The starting design is a nanobody of 126 residues, modelled against a CheW-like domain-containing protein from Campylobacterales.

Target sequence: MSEYFIFKLMDENYAIELAHVKEILVHSQVIITPLFTEPKWVEGVLNLRGEVIPVVDLRVRFGATKPLFDEETVIIVIRTEEQKLIGIIVDKIELIHEITGELLTQTDEMGIGIDPHYIKGLAKISSSQMSVVLDIDTVLNIEELTTI

Starting binder: QVQLQESGGGLVMTGGSLRLSCAVSGRTIDIASMAWFRQAPGKEREFVSGMNFDDGSTYSADSVKDRFTISRDKTKNTVYLQMNSLKPEDTAVYYCAALRFYVTNIEAAWDAGGYWGQGTQVTVSS

The two are predicted to dock like this:
């Protein structure tokens, strides 16, 4: 049983385990120093109280080419299993939800453009809403994504 | 699994002082930040003062920053709001709230994932 932090990417609900979440920042109130590196979804770095952390744009990670930034855009600072801090840009905060039931692991009906390896399962938020629960460590594992 | 209980509200004259308390119980080790909000009749709820527990830093709305002080008793699971030089416009229901992560002045985070108390009425008369 775990609590999940639910957020929006391009009008779809995604979730990560709340235990990964350290801090939330307003995108417009921080300075991200761009990096000229691959992959393109690595936006750059920011200085969080003396610690330089990488920032990735999950919207670009999942196929957006020109994601918009507005007053709802936030950076979720997470701690990975390897104890590294990474900022992830998302469209907006949705809610925190406790999921006591089993995640749906048969995802044939999803029809989304992301690799099933990045998905832990689906969570039912309400009678009409589902959320994609991400394996955030797998999504952000740069070595897996840069094996070209 | 976190419960918040405010106390210390009441009726006070203009220029007076009150100290609100917020007792925290349940799974308190997960709490990373706390804040006070208030809601006057017919108005939206507004931020008053907040604290991040890692470094003890505090933030207050401009309208109260010289008069109200948030503090924490490190030996108890209790957060306080010291309200001085009270004015009639401070009349509201005051709520405490807690988050399991740190924030930088984002009310949406409190709305999305905050634990909230039931509120305590503060009334400032002339």
């Amino acid at each position: 049983m775990s609590e999940y932090f639910i957020f929006k990417l391009m009008d779809e609900n995604y979730a990560i385990e709340l235990a990964h979440v350290k801090e939330i920042l307003v995108h417009s109130q921080v300075i991200i120093t761009p990096l000229f590196t691959e992959p393109k979804w690595v936006e750059g770095v920011l200085n969080l109280r003396g610690e330089v952390i990488p920032v990735v744009d999950l919207r670009v990670r999942f196929g957006a080419t020109k994601p918009l930034f507005d007053e709802e855009t936030v950076i979720i600072v997470i701690r990975t299993e390897e104890q590294k801090l990474i900022g992830i840009i998302v469209d907006k905060i949705e809610l925190i939800h406790e999921i006591t039931g089993e995640l749906l692991t048969q995802t044939d009906e999803m029809g989304i453009g992301i690799d099933p390896h990045y998905i832990k399962g689906l969570a039912k938020i309400s009678s009409s809403q589902m959320s994609v629960v991400l394996d955030i460590d797998t999504v952000l594992n740069i070595e897996e994504l840069t094996t070209i | 699994q976190v419960q918040l209980q405010e106390s210390g509200g009441g009726l006070v004259m203009t220029g007076g002082s009150l100290r609100l308390s917020c007792a925290v119980s349940g799974r308190t080790i997960d709490i990373a930040s706390m804040a006070w909000f208030r809601q006057a009749p017919g108005k939206e709820r507004e931020f008053v003062s907040g604290m991040n527990f890692d470094d003890g830093s505090t933030y207050s709305a401009d309208s109260v920053k010289d008069r109200f002080t948030i503090s924490r008793d490190k030996t108890k699971n209790t957060v306080y709001l010291q309200m001085n030089s009270l004015k009639p416009e401070d009349t509201a229901v005051y709520y405490c709230a807690a988050l399991r992560f740190y924030v930088t002045n984002i009310e949406a985070a409190w709305d999305a994932g905050g634990y909230w108390g039931q509120g305590t009425q503060v009334t400032v008369s002339s």

The binder rests its CDR3 loop against the target's strands. Its F101 sits in a hydrophobic patch formed by target F5, L18, V21, I24 and I96, while its Y102 makes backbone hydrogen bonds with target K22 and I24. Binder R100 forms a salt bridge with target E3 and leans on L18. Further along, binder I106 covers target I24, L25 and V26, and binder A112 touches target L95 and pairs with the backbone of I96.

Every structure here, like every gain or loss, is computed rather than measured. Numbering runs sequentially along each chain and follows no antibody scheme. Each variant is compared with the reference, the best design so far.

## F101M, Y102H and I106V

Imagine a binder that differs from the start only by F101M, Y102H and I106V. How would its affinity compare? It is predicted to be lower, so the start remains the reference.

M101 stays in the hydrophobic patch but no longer reaches target L18. H102 keeps the backbone bonds but stops packing against target K22, and V106 keeps the isoleucine's partners. Thinner packing may outweigh a new salt bridge between binder D54 and target K22.

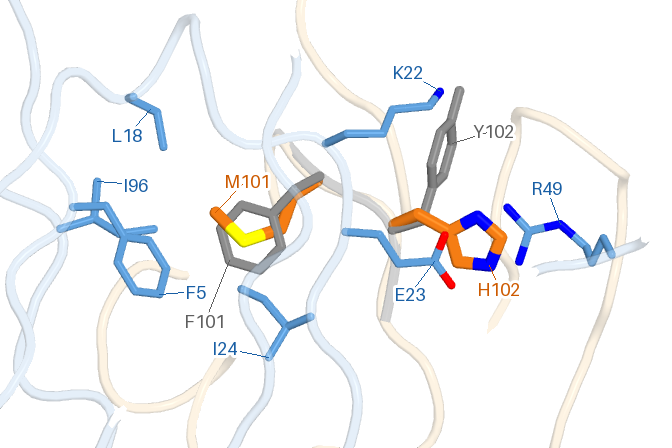
F101M and Y102H, with old side chains in gray, new ones in orange, and target residues including F5, L18 and K22 in blue. Dashes in these pictures mark polar contacts in a single prediction; a bond that most other predictions lack is treated as absent in the text.

## Y102L, T104Q and A108K

Do Y102L, T104Q and A108K make the binder hold on better? Yes, predicted binding goes up, and this variant becomes the reference.

Where alanine only grazed target I93, K108 forms a salt bridge with target E72. L102 preserves the backbone bonds and the packing against target E23, though not K22, and Q104 just brushes target I24. The new charge pair is a plausible contributor, but no mutation is tested alone.

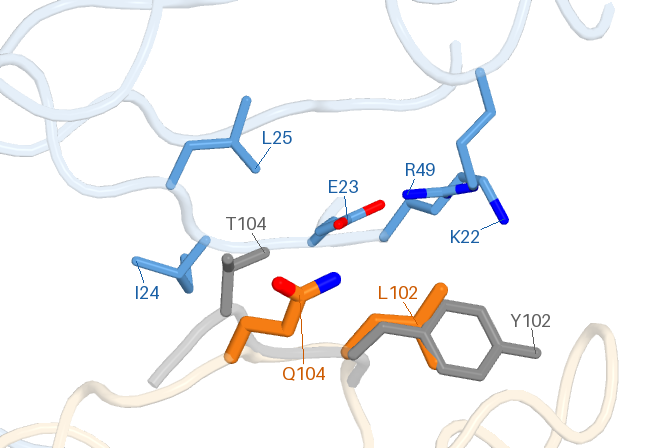
Y102L and T104Q beside target K22, E23, I24, L25 and R49.

## D54S, A112P and G113L

Should you expect D54S, A112P and G113L to boost binding? No, expect a decline.

S54 gives up the reference's salt bridge with target K22. Proline has no backbone NH to donate, and P112 loses the hydrogen bond to target I96. L113 gains hydrophobic contact with target F5, I93, L95 and I96, apparently too little to compensate.

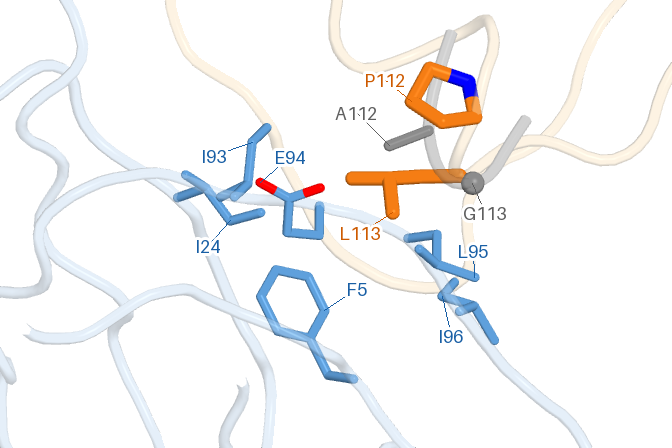
G113L and A112P near target F5, I93, L95 and I96.

## N52P, D54S and D55L

If you introduce N52P, D54S and D55L, does binding go down? Yes, it is predicted to drop.

These CDR2 mutations remove the salt bridge from binder D54 to target K22 and the faint contact of binder D55 with target R49. Position 52 has no lasting contact before or after. Elsewhere, binder Y115 loses a hydrogen bond to target E3. Removing acidic side chains near basic target residues may be part of the cost.

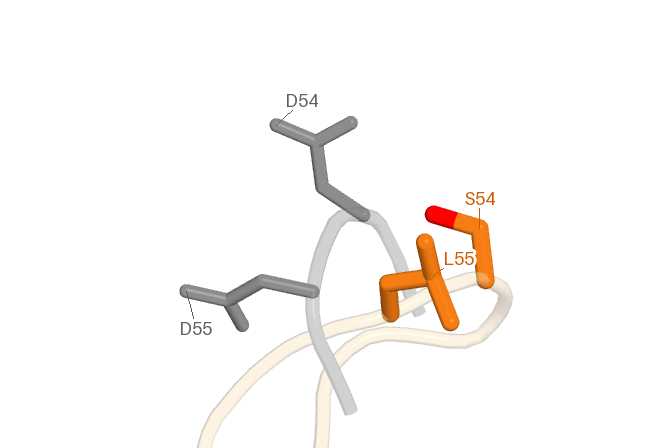
D54S and D55L, with the old binder laid onto the new pose and no target residue near enough to draw.

## L102R, A112K and G113D

Picture the reference with L102R, A112K and G113D. Where would its affinity stand? The prediction puts it far lower.

R102 forms a salt bridge with target E23 but also brings positive charge close to target R49. K112 pairs with target E94 while losing the backbone bond to I96, although D113 now bonds to that target backbone. Binder Y115 again lets go of target E3. Repulsion and lost hydrogen bonds could together outweigh the new salt bridges.

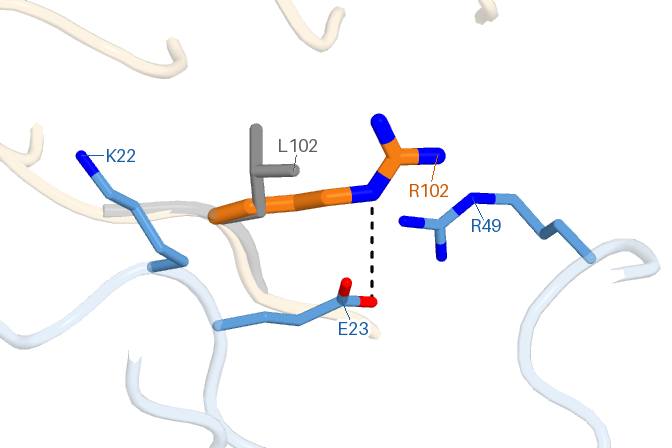
L102R among target K22, E23 and R49.

## R100G, K108R and A112G

Do R100G, K108R and A112G improve binding? No, the variant is predicted to bind far worse.

It cannot be placed reliably on the target, so there are no new contacts to read. In the reference, these positions engage target E3 and L18, E72, and I96, respectively. Glycines make a loop more flexible, which might leave CDR3 less able to hold its shape.

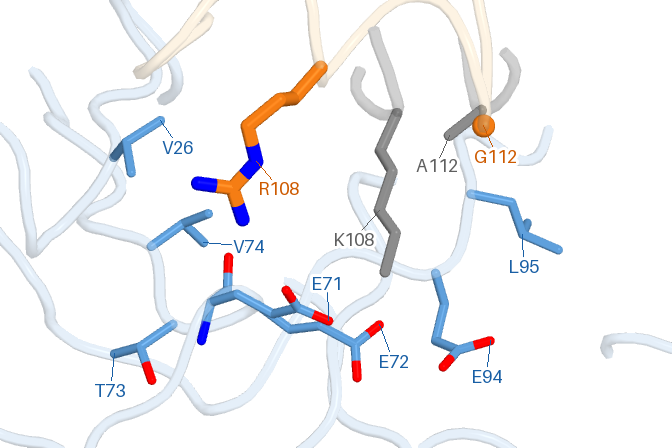
A112G and K108R, laid onto the earlier design's pose, near target residues including E72, E94 and L95.

## L102A, A112K and G113S

Is a boost likely from L102A, A112K and G113S? No, a decline is expected.

A102 retains the backbone bonds and contact with target E23, but offers less surface than leucine. K112 lies against target E94 and again lacks the backbone bond to I96. These changes may matter more than the gains, which include S113 touching target I96 and a salt bridge from binder D55 to target R49.

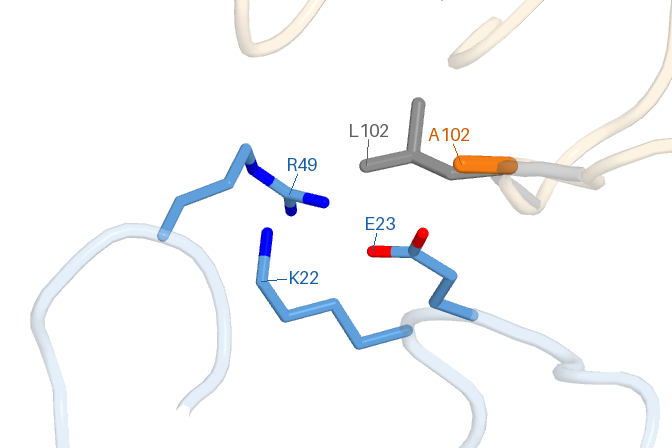
L102A beside target K22, E23 and R49.

## I29L, F101A and L102Y

Suppose you make I29L, F101A and L102Y. Does binding fall? Yes, predicted binding falls steeply.

No dependable bound arrangement emerges. Binder I29 has no stable target contact in the reference, and tyrosine at 102 is compatible with the starting pose. Suspicion therefore falls on F101A, which takes the aromatic ring out of the target's hydrophobic patch, though this variant does not isolate it.

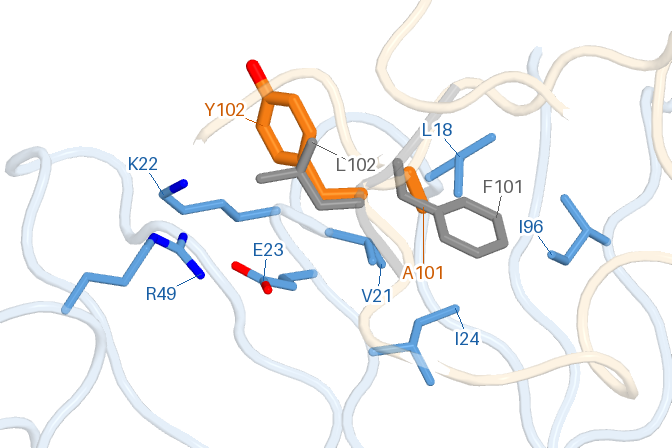
F101A and L102Y with target residues including L18, V21, I24 and I96.

## D54L

Imagine changing nothing but D54L. How would affinity compare with the reference? It is computed to be much lower.

The aspartate's salt bridge with target K22 disappears, and leucine manages only a glancing contact with target R49. Both variants containing D54S also lose ground, so this single mutation strengthens the inference that this basic part of the target prefers an acidic partner.

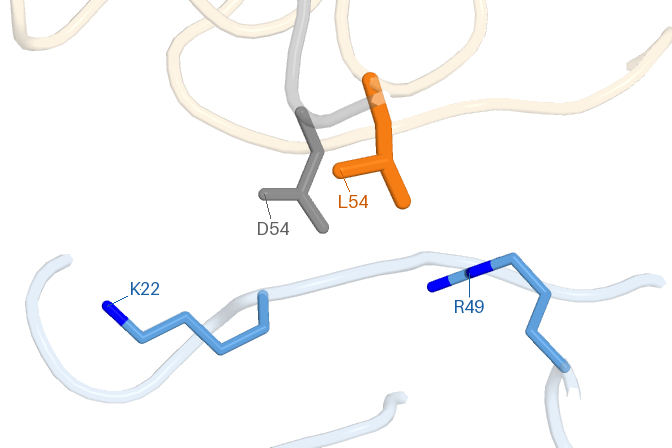
D54L near target K22 and R49.

## I106F

Does I106F make the nanobody bind better? No, modelled binding is far worse.

The reference's isoleucine lies across target I24, L25 and V26, whereas the phenylalanine variant has no trustworthy placement. Both side chains are hydrophobic, so size or shape is the likelier problem: a rigid ring may not fit against this strand.

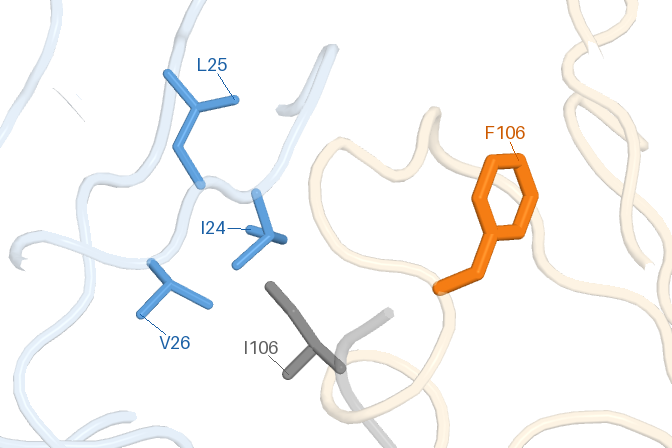
I106F, laid onto the earlier design's pose, beside target I24, L25 and V26.

## D30E, R100Q and I106S

Should you expect a boost from D30E, R100Q and I106S? Yes, a gain is predicted, and all three mutations enter the reference.

The mutated residues hardly explain it. E30 makes no lasting contact, Q100 stays against target L18 but loses the salt bridge to E3, and S106 only skims target V26 and I93. However, binder Q104 gains a backbone hydrogen bond with target I24 and packs against L25. A smaller residue at 106 may let the loop settle closer to that strand.

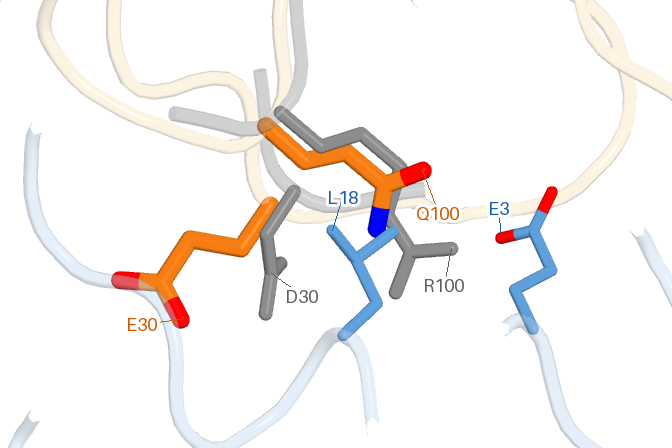
R100Q and D30E, with target E3 and L18.

## A112I

If you now introduce A112I, does binding go down? No, it is predicted to rise, and the mutation is carried forward.

Alanine's backbone bond to target I96 gives way to isoleucine packing against target F5, I93, E94 and L95. Binder K108 leaves target E72 to lie against I93 and bond to its backbone, and binder A109 meets target I24. Covering this largely hydrophobic surface seems to repay the losses, which include binder Q100's contact with target L18 and binder Y115's bond to target E3.

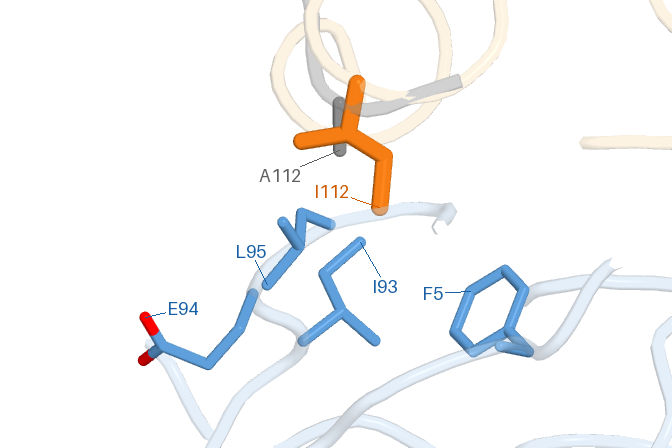
A112I against target F5, I93, E94 and L95.

## L102V

Consider a version of this reference that differs only by L102V. How does its affinity compare? The computed affinity is lower.

Valine keeps the backbone bonds with target K22 and I24 and still touches E23, while binder F101 adds contact with target K22. The contacts do not account for the decline. Valine's shorter side chain, branched next to the backbone, may simply fit less well.

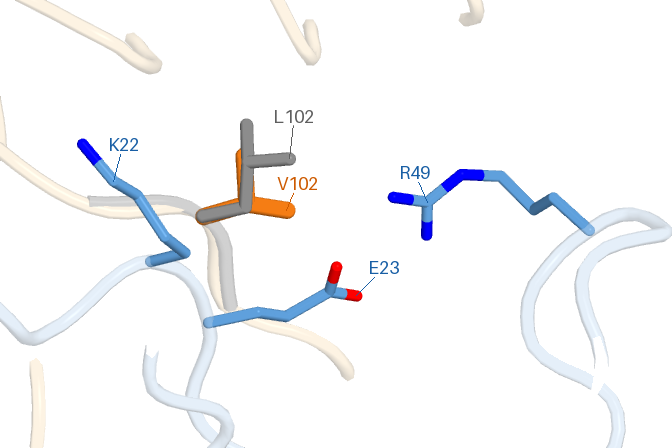
L102V with target K22, E23 and R49.

## F101Y

Does F101Y strengthen binding? No, it is predicted to weaken it greatly.

Tyrosine touches target F5, L18, V21, I24 and I96, just as phenylalanine does, and adds K22, so no lost contact explains the result. The chemical difference is a hydroxyl group, which is probably costly to bury among nonpolar side chains.

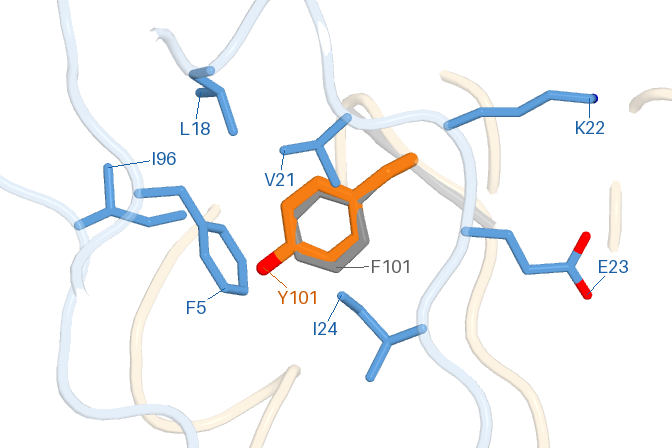
F101Y among target residues including F5, L18, V21, I24 and I96.

## A109L

Would you expect A109L to boost binding? No, expect a large decline.

Leucine rests on target I24, as alanine does, but neighbouring binder K108 loses its packing and hydrogen bond with target I93. Gains elsewhere, including a salt bridge from binder D54 to target R49, do not rescue it. The extra bulk may push this part of the loop out of position.

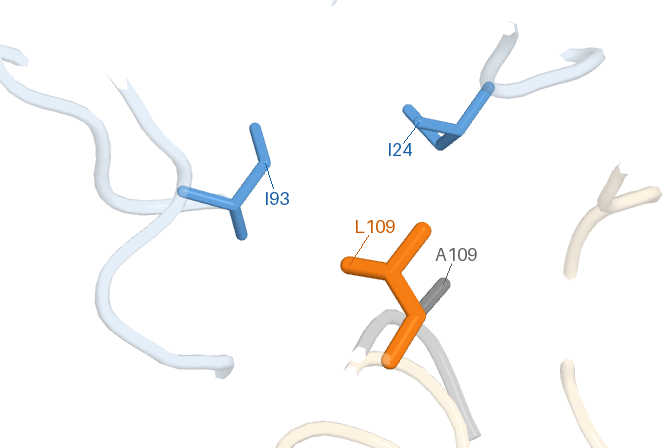
A109L with target I24 and I93.

## L102F, A109I and Y115F

If you combine L102F, A109I and Y115F, does binding go down? Yes, the predicted drop is large.

F102 keeps leucine's contacts, I109 reaches target I93 as well as I24, and F115 loses a marginal contact with target E3. Meanwhile, binder Q104 loses its hydrogen bonds to target E23 and I24 and its packing against L25. Crowding at 109 would agree with the A109L result, although the other mutations may contribute.

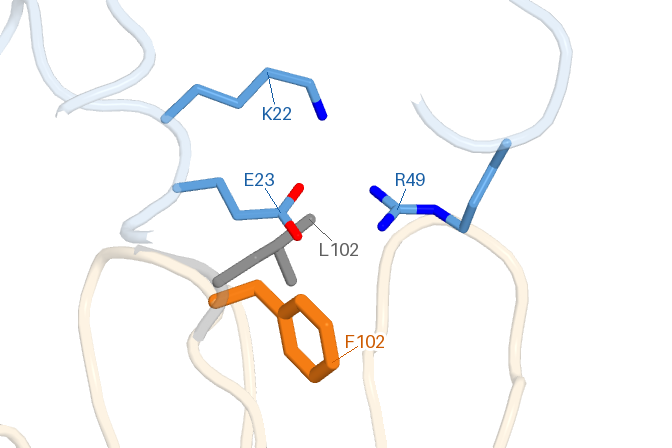
L102F beside target K22, E23 and R49.

## What this target wants

The best design overall is the one produced by A112I, which also carries D30E, R100Q, Y102L, T104Q, I106S and A108K. It is predicted to bind far better than the start, and its interface is modelled with confidence.

Final binder: QVQLQESGGGLVMTGGSLRLSCAVSGRTIEIASMAWFRQAPGKEREFVSGMNFDDGSTYSADSVKDRFTISRDKTKNTVYLQMNSLKPEDTAVYYCAALQFLVQNSEKAWDIGGYWGQGTQVTVSS

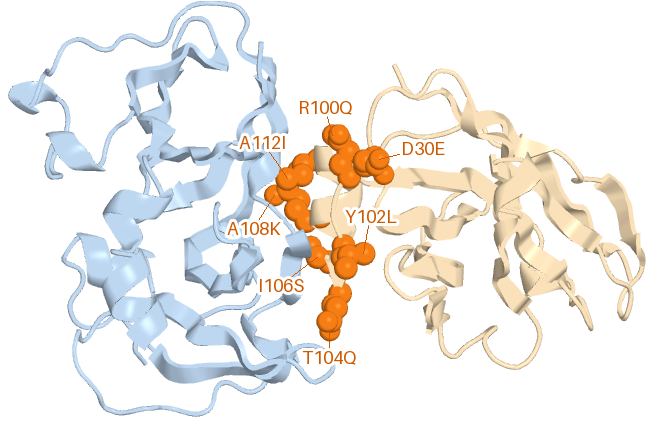
The whole final complex, with the target in pale blue, the binder in pale orange, and side chains that differ from the start as orange spheres.

The predictions favor a CDR3 that combines hydrophobic anchors with backbone pairing along a target strand. Phenylalanine at binder position 101 fills the patch around target F5, L18, V21, I24 and I96, and isoleucine at 112 covers target F5 and I93 to L95. Leucine at 102 and glutamine at 104 supply the backbone bonds along target K22 to I24. From CDR2, aspartate at 54 complements target K22. Single mutations support the choices at 54, 101, 102 and 112.

The predictions also favor small side chains at binder positions 106 and 109, here serine and alanine. In the final model, binder Q100 hydrogen bonds to target E3 and binder K108 holds target I93, though these residues, like Q104 and S106, arrive only in combination with other mutations.

The changes to avoid are those expected to disturb this fit: shrinking the ring at 101 or adding a hydroxyl to it, removing the negative charge at 54, shortening the leucine at 102, and adding bulk at 106 or 109.